# Side-chain swaps in a minibinder for peptidase S51

The target is peptidase S51 from Actinomycetota.

Target sequence: MLCLQGGAEFGPGCREMDAALLARAGGPVVVTALAGAPGREYRTAGDNGVRHFSSLGAADVTVAPDVREDPEAALEALRRARLLVLPGGSPARLLEALRTTPVGDLVGDLLADGGVVSGSSAGAMVLCAWTVLPERGTPSVVPGLGLVPRTLVVPHWRGSSSWLAAVGSGVPADVRVLGLPEQAGVVVDGGSVTAVGSAPTALVSEGRVLAVGDATALW

Starting minibinder sequence: MSESEEEKKKRREEAMAFVFQLLWDVEEMLSNLLKMRDNAREMMEEIERSGAGGVEEAREIYEEVQRRLNEMDAELLKLEARLERMLEELMAEE

All structures and outcomes here come from computation, and none was measured in an experiment.

## The binder's outlying contacts

Problem: What does phenylalanine in place of Leu77, in the binder's second helix, do?

Solution: The variant scores level with the starting design, which remains the reference, meaning the best design so far. Both side chains only graze the target's Arg158, so the larger ring finds no new partner. Binder Glu27 loses contact with target His156 at no evident cost.

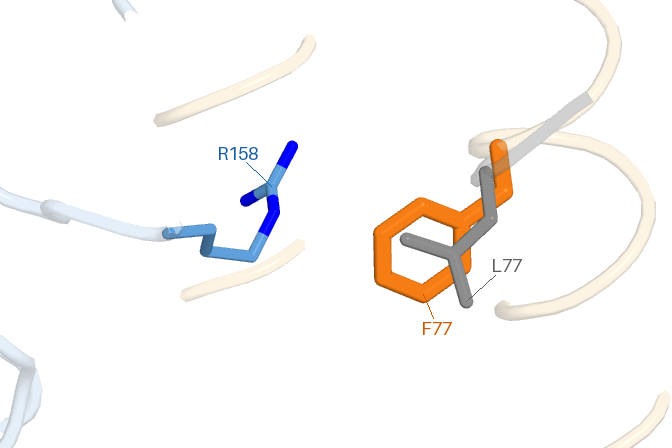
Phenylalanine (orange) in place of Leu77 (gray), with the target's Arg158 in blue. Dashes in these pictures mark polar contacts in a single prediction; the description keeps to bonds found in a majority of the models.

Problem: How does glycine in place of Ala17, in the binder's first helix, fare?

Solution: The modelled interaction is essentially unchanged, and the swap is not kept. Alanine rests against the target's Gly137, whereas glycine makes a backbone-to-backbone hydrogen bond with it. One contact may simply compensate for the other.

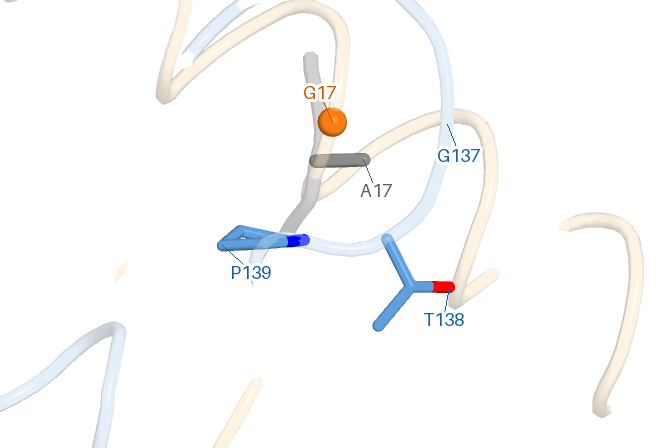
Glycine in place of Ala17, with target Gly137, Thr138 and Pro139.

## The middle of the binder's first helix

Problem: What happens with isoleucine in place of Leu30?

Solution: This variant underperforms in silico and is dropped. Leucine only brushes the target's Arg158, yet with isoleucine the binder has no reliably predicted placement. So faint a contact does not explain the result, though isoleucine's branching near the backbone may suit this helix less well.

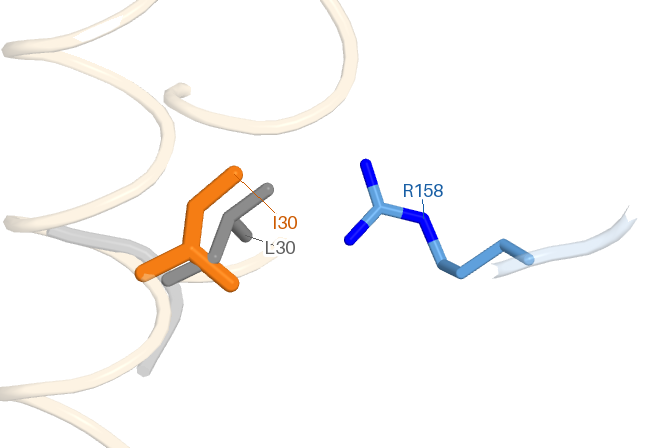
Isoleucine in place of Leu30, beside target Arg158.

Problem: What is the effect of leucine in place of Trp24?

Solution: The swap is computed to be unfavorable, so tryptophan stays. Its broad ring lies against the target's Pro91, Met125, Pro134, Pro155 and His156, and with leucine the binding arrangement becomes uncertain. The smaller side chain probably cannot span this largely nonpolar patch.

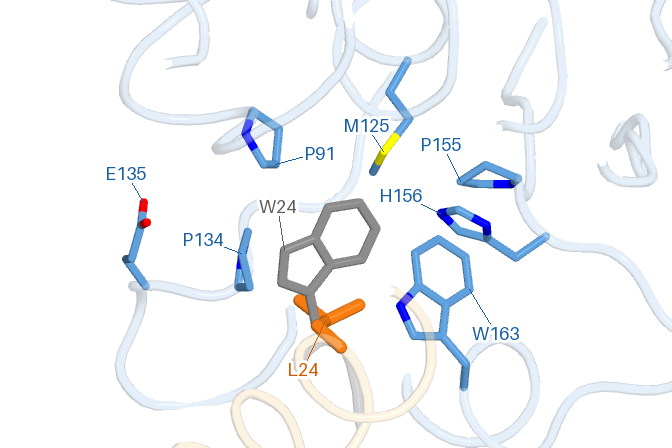
Leucine in place of Trp24, among target residues including Pro91, Met125, Pro134, Pro155 and His156.

Problem: How does the design respond to proline in place of Glu28?

Solution: It scores below the reference, which is retained. Glutamate hydrogen-bonds to the target's Ser121 and His156, while the proline variant yields no dependable model of the complex. Proline lacks a backbone amide hydrogen and tends to kink helices, which may matter more than the missing side-chain bonds.

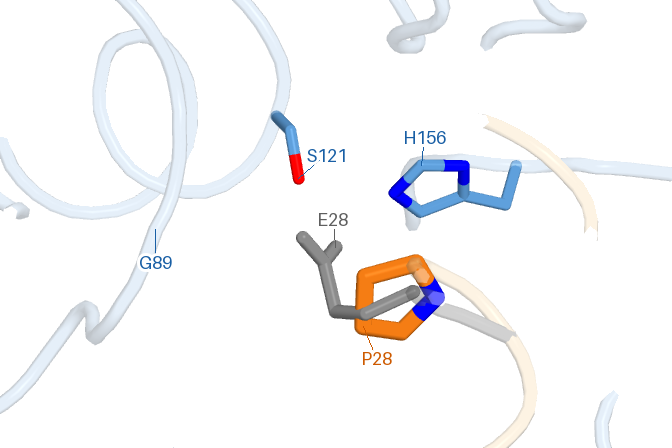
Proline in place of Glu28, with target Gly89, Ser121 and His156.

Problem: What comes of aspartate in place of Ser31?

Solution: The modelled interaction gets weaker, and serine is kept. Serine hydrogen-bonds to the backbone of the target's Ala8; with aspartate, the binder cannot be positioned with any certainty. A larger, negative side chain may be hard to accommodate near target Glu9 and Glu182.

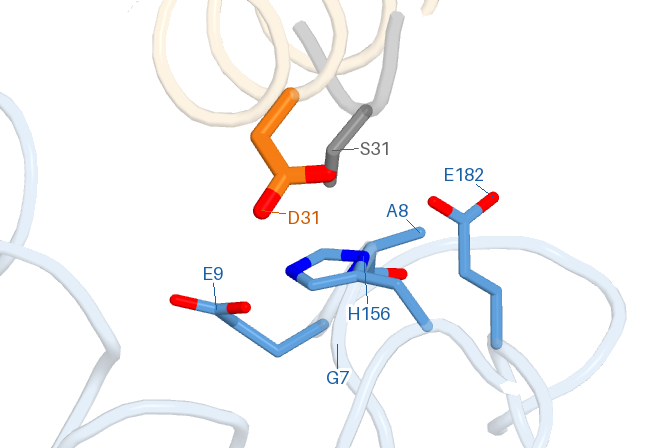
Aspartate in place of Ser31, with target Gly7, Ala8, Glu9, His156 and Glu182.

## Along the target's Arg158 and Ser162

Problem: What does isoleucine in place of Leu87, in the binder's second helix, do?

Solution: The variant outperforms the starting design in silico and becomes the reference. Leucine sits against the target's Ser162, which isoleucine only skims. Binder Phe20 gains contact with that serine while leaving target Val132 and Pro134, and binder Glu84 eases away from the serine. These shifts suggest a small resettling of the helices but do not clearly explain the gain.

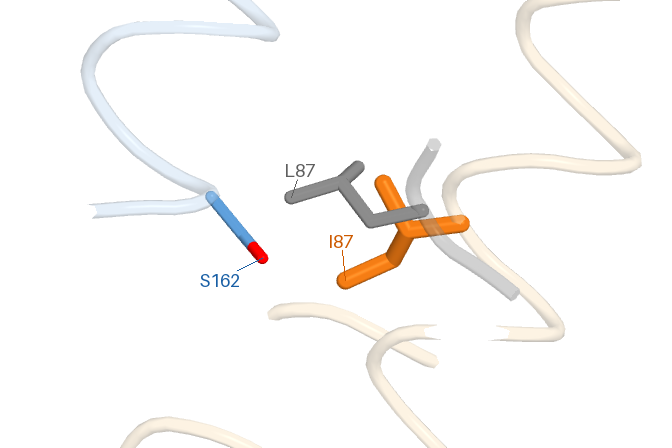
Isoleucine in place of Leu87, beside target Ser162.

Problem: How does glutamate in place of Leu30, in the binder's first helix, fare?

Solution: It is computed to be unfavorable and is set aside. Glutamate turns leucine's faint contact with the target's Arg158 into a salt bridge, but binder Asp38 loses its hydrogen bond to target Gln183. The new charge pair apparently does not repay that loss or the removal of leucine.

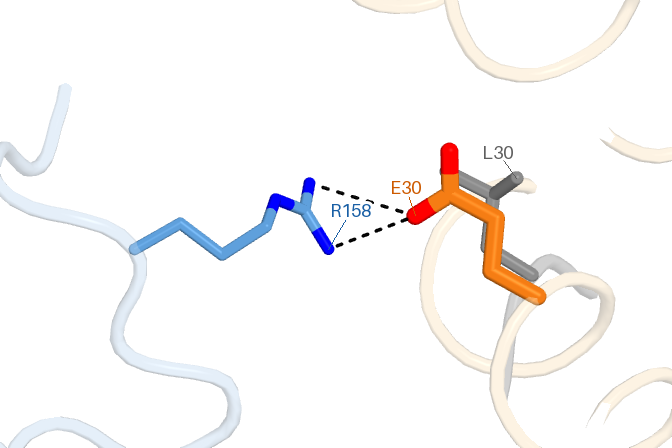
Glutamate in place of Leu30, with target Arg158.

Problem: What happens with asparagine in place of Glu84, in the binder's second helix?

Solution: The modelled interaction gets stronger, and Asn84 joins Ile87 in the reference. Glutamate hardly meets the target's Ser162, whereas asparagine hydrogen-bonds to it. The shorter, neutral amide plausibly sits at a better distance for this small polar partner. Farther away, binder Glu42 gains contact with target Pro12.

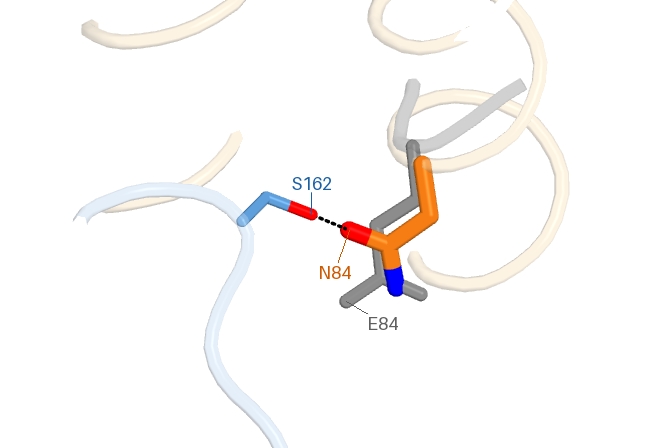
Asparagine in place of Glu84, next to target Ser162.

Problem: What is the effect of tyrosine in place of Glu80, on the same binder helix?

Solution: This variant scores below the reference and is discarded. Glutamate forms a salt bridge with the target's Arg158. Tyrosine lies against the arginine but offers no opposite charge, which likely accounts for the decline. Binder Glu27 also stops resting against target Trp163.

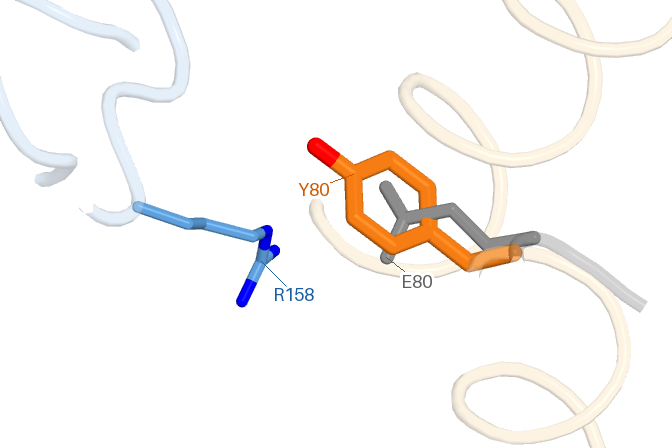
Tyrosine in place of Glu80, with target Arg158.

## Beside the target's His156

Problem: What comes of serine in place of Glu28, in the binder's first helix?

Solution: The swap is computed to be roughly neutral, and glutamate stays. The hydrogen bonds to the target's Ser121 and His156 disappear, serine finds no lasting partner, and binder Glu27 loses its packing against target Trp163. Those bonds therefore seem dispensable, supporting the idea that proline's trouble here lies in the backbone.

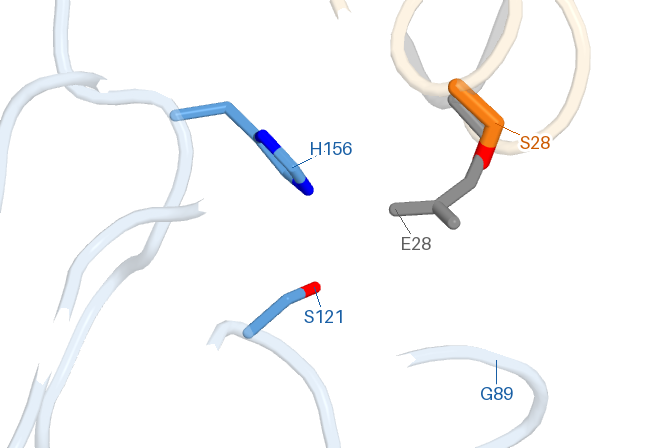
Serine in place of Glu28, with target Gly89, Ser121 and His156.

Problem: How does the design respond to glutamine in place of Glu27, the neighboring binder residue?

Solution: It scores above the reference, so Gln27 is carried forward with Asn84 and Ile87. Both side chains hydrogen-bond to the target's Trp163, but glutamine leans on target His156 where glutamate leans on the tryptophan. Binder Met16 gains target Pro139 and Ala166, binder Phe20 trades target Ser162 for Val132, and binder Trp24 leaves target Pro155 and His156. A neutral amide may be easier to bury between these rings than a charge, though the wider rearrangement could also contribute.

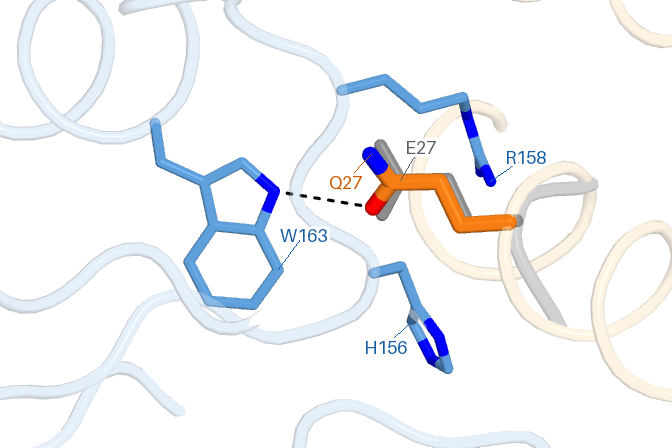
Glutamine in place of Glu27, with target His156, Arg158 and Trp163.

## Across the binder's contact face

Problem: What does histidine in place of Leu34, in the binder's first helix, do?

Solution: The modelled interaction gets much weaker, and leucine remains. Leucine nestles against the target's Ala8 and Gln183; histidine gives up that packing for a hydrogen bond to target Glu182. Binder Ser31 loses its own bond to that glutamate, and binder Leu30 loses its packing against target Arg158. The polar ring seems to displace a neighbor while fitting less snugly itself.

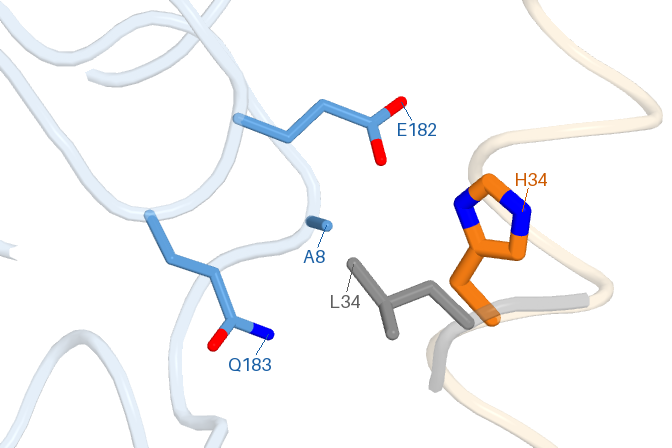
Histidine in place of Leu34, with target Ala8, Glu182 and Gln183.

Problem: How does glutamine in place of Glu80, in the binder's second helix, fare?

Solution: It underperforms in silico by a wide margin and is not adopted. The salt bridge to the target's Arg158 dwindles to a glancing contact. Binder Met16 leaves target Pro139 and Ala166, binder Phe20 moves from target Val132 to Ser162, and binder Leu23 and Gln27 settle against target Trp163. Since glutamine nearly matches glutamate in shape, and uncharged tyrosine also scores below glutamate, the negative charge is probably what counts.

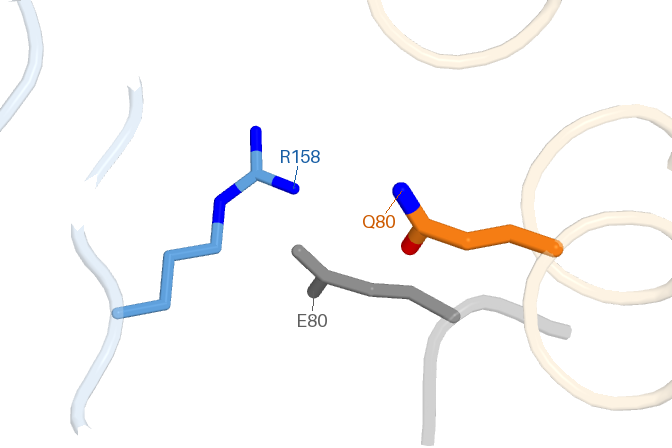
Glutamine in place of Glu80, beside target Arg158.

Problem: What happens with methionine in place of Phe20, in the binder's first helix?

Solution: The swap is computed to be unfavorable, leaving the reference as it is. Methionine keeps phenylalanine's contacts with the target's Pro139, Trp163 and Ala166 but misses Val132 and Pro134, suggesting that a flexible chain covers this surface less fully than a flat ring. Binder Gln21 gains contacts with target Glu135 and Gly137, and binder Leu23 with target Trp163. Meanwhile, binder Trp24, Leu30 and Asn84 lose their respective contacts with target Trp163, Arg158 and Ser160.

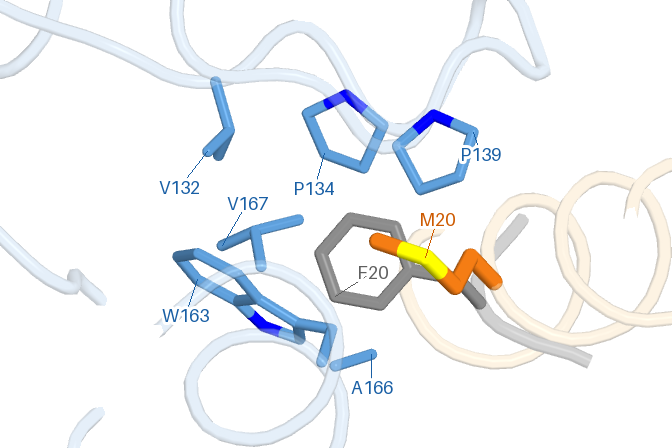
Methionine in place of Phe20, with target Val132, Pro134, Pro139, Trp163, Ala166 and Val167.

Problem: What is the effect of tyrosine in place of Leu30, on the same binder helix?

Solution: The variant scores far below the reference and is dropped. Both side chains rest against the target's Arg158. Binder Trp24 regains target Pro155 and His156, while binder Met16 loses target Ala166. These modest changes do not account for so large a decline.

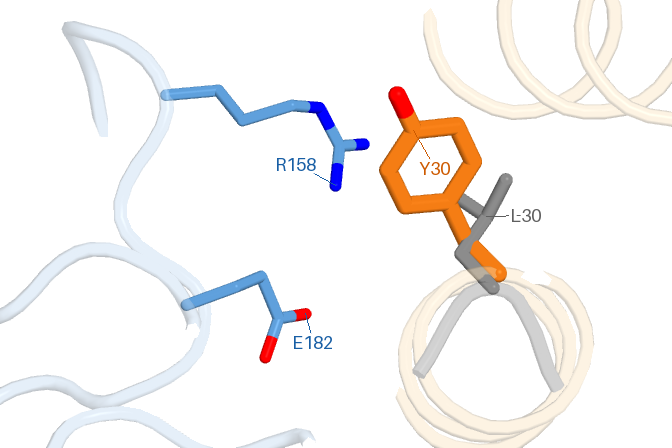
Tyrosine in place of Leu30, with target Arg158 and Glu182.

## The whole interface

The best design overall has glutamine in place of Glu27, asparagine in place of Glu84 and isoleucine in place of Leu87. In silico, it far outperforms the starting design, and its interface is predicted with confidence.

Final sequence: MSESEEEKKKRREEAMAFVFQLLWDVQEMLSNLLKMRDNAREMMEEIERSGAGGVEEAREIYEEVQRRLNEMDAELLKLEARLNRMIEELMAEE

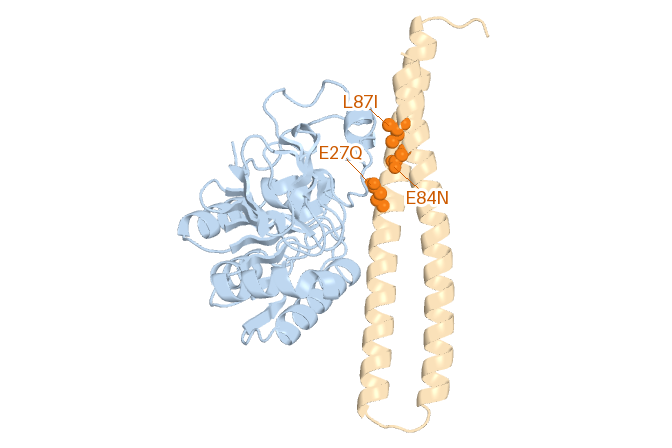
The final complex, with the target pale blue, the binder pale orange and the side chains that differ from the start as orange spheres.

On the binder's first helix, the predictions favor large aromatic residues over the target's proline-rich surface. Binder Phe20 covers target Val132, Pro134, Pro139, Trp163 and Ala166, while binder Trp24 extends the coverage to target Pro91 and Met125. Farther along the binder, they favor neutral Gln27 by target His156 and Trp163, leucine at position 30, small polar Ser31 by target Glu182, and nonpolar Leu34 against target Ala8 and Gln183.

On the binder's second helix, they favor a negative charge at position 80 for target Arg158, asparagine at 84 for target Ser160 and Ser162, and isoleucine at 87 against target Ser162, Ala165 and Ala166.

The modelled binder tolerates glycine at 17, serine at 28 and phenylalanine at 77. The predictions argue against trading its aromatic anchors for smaller side chains, removing the charge at 80, or introducing proline at 28, aspartate at 31 or histidine at 34. They also disfavor isoleucine, tyrosine and glutamate at binder position 30, even though glutamate adds a salt bridge.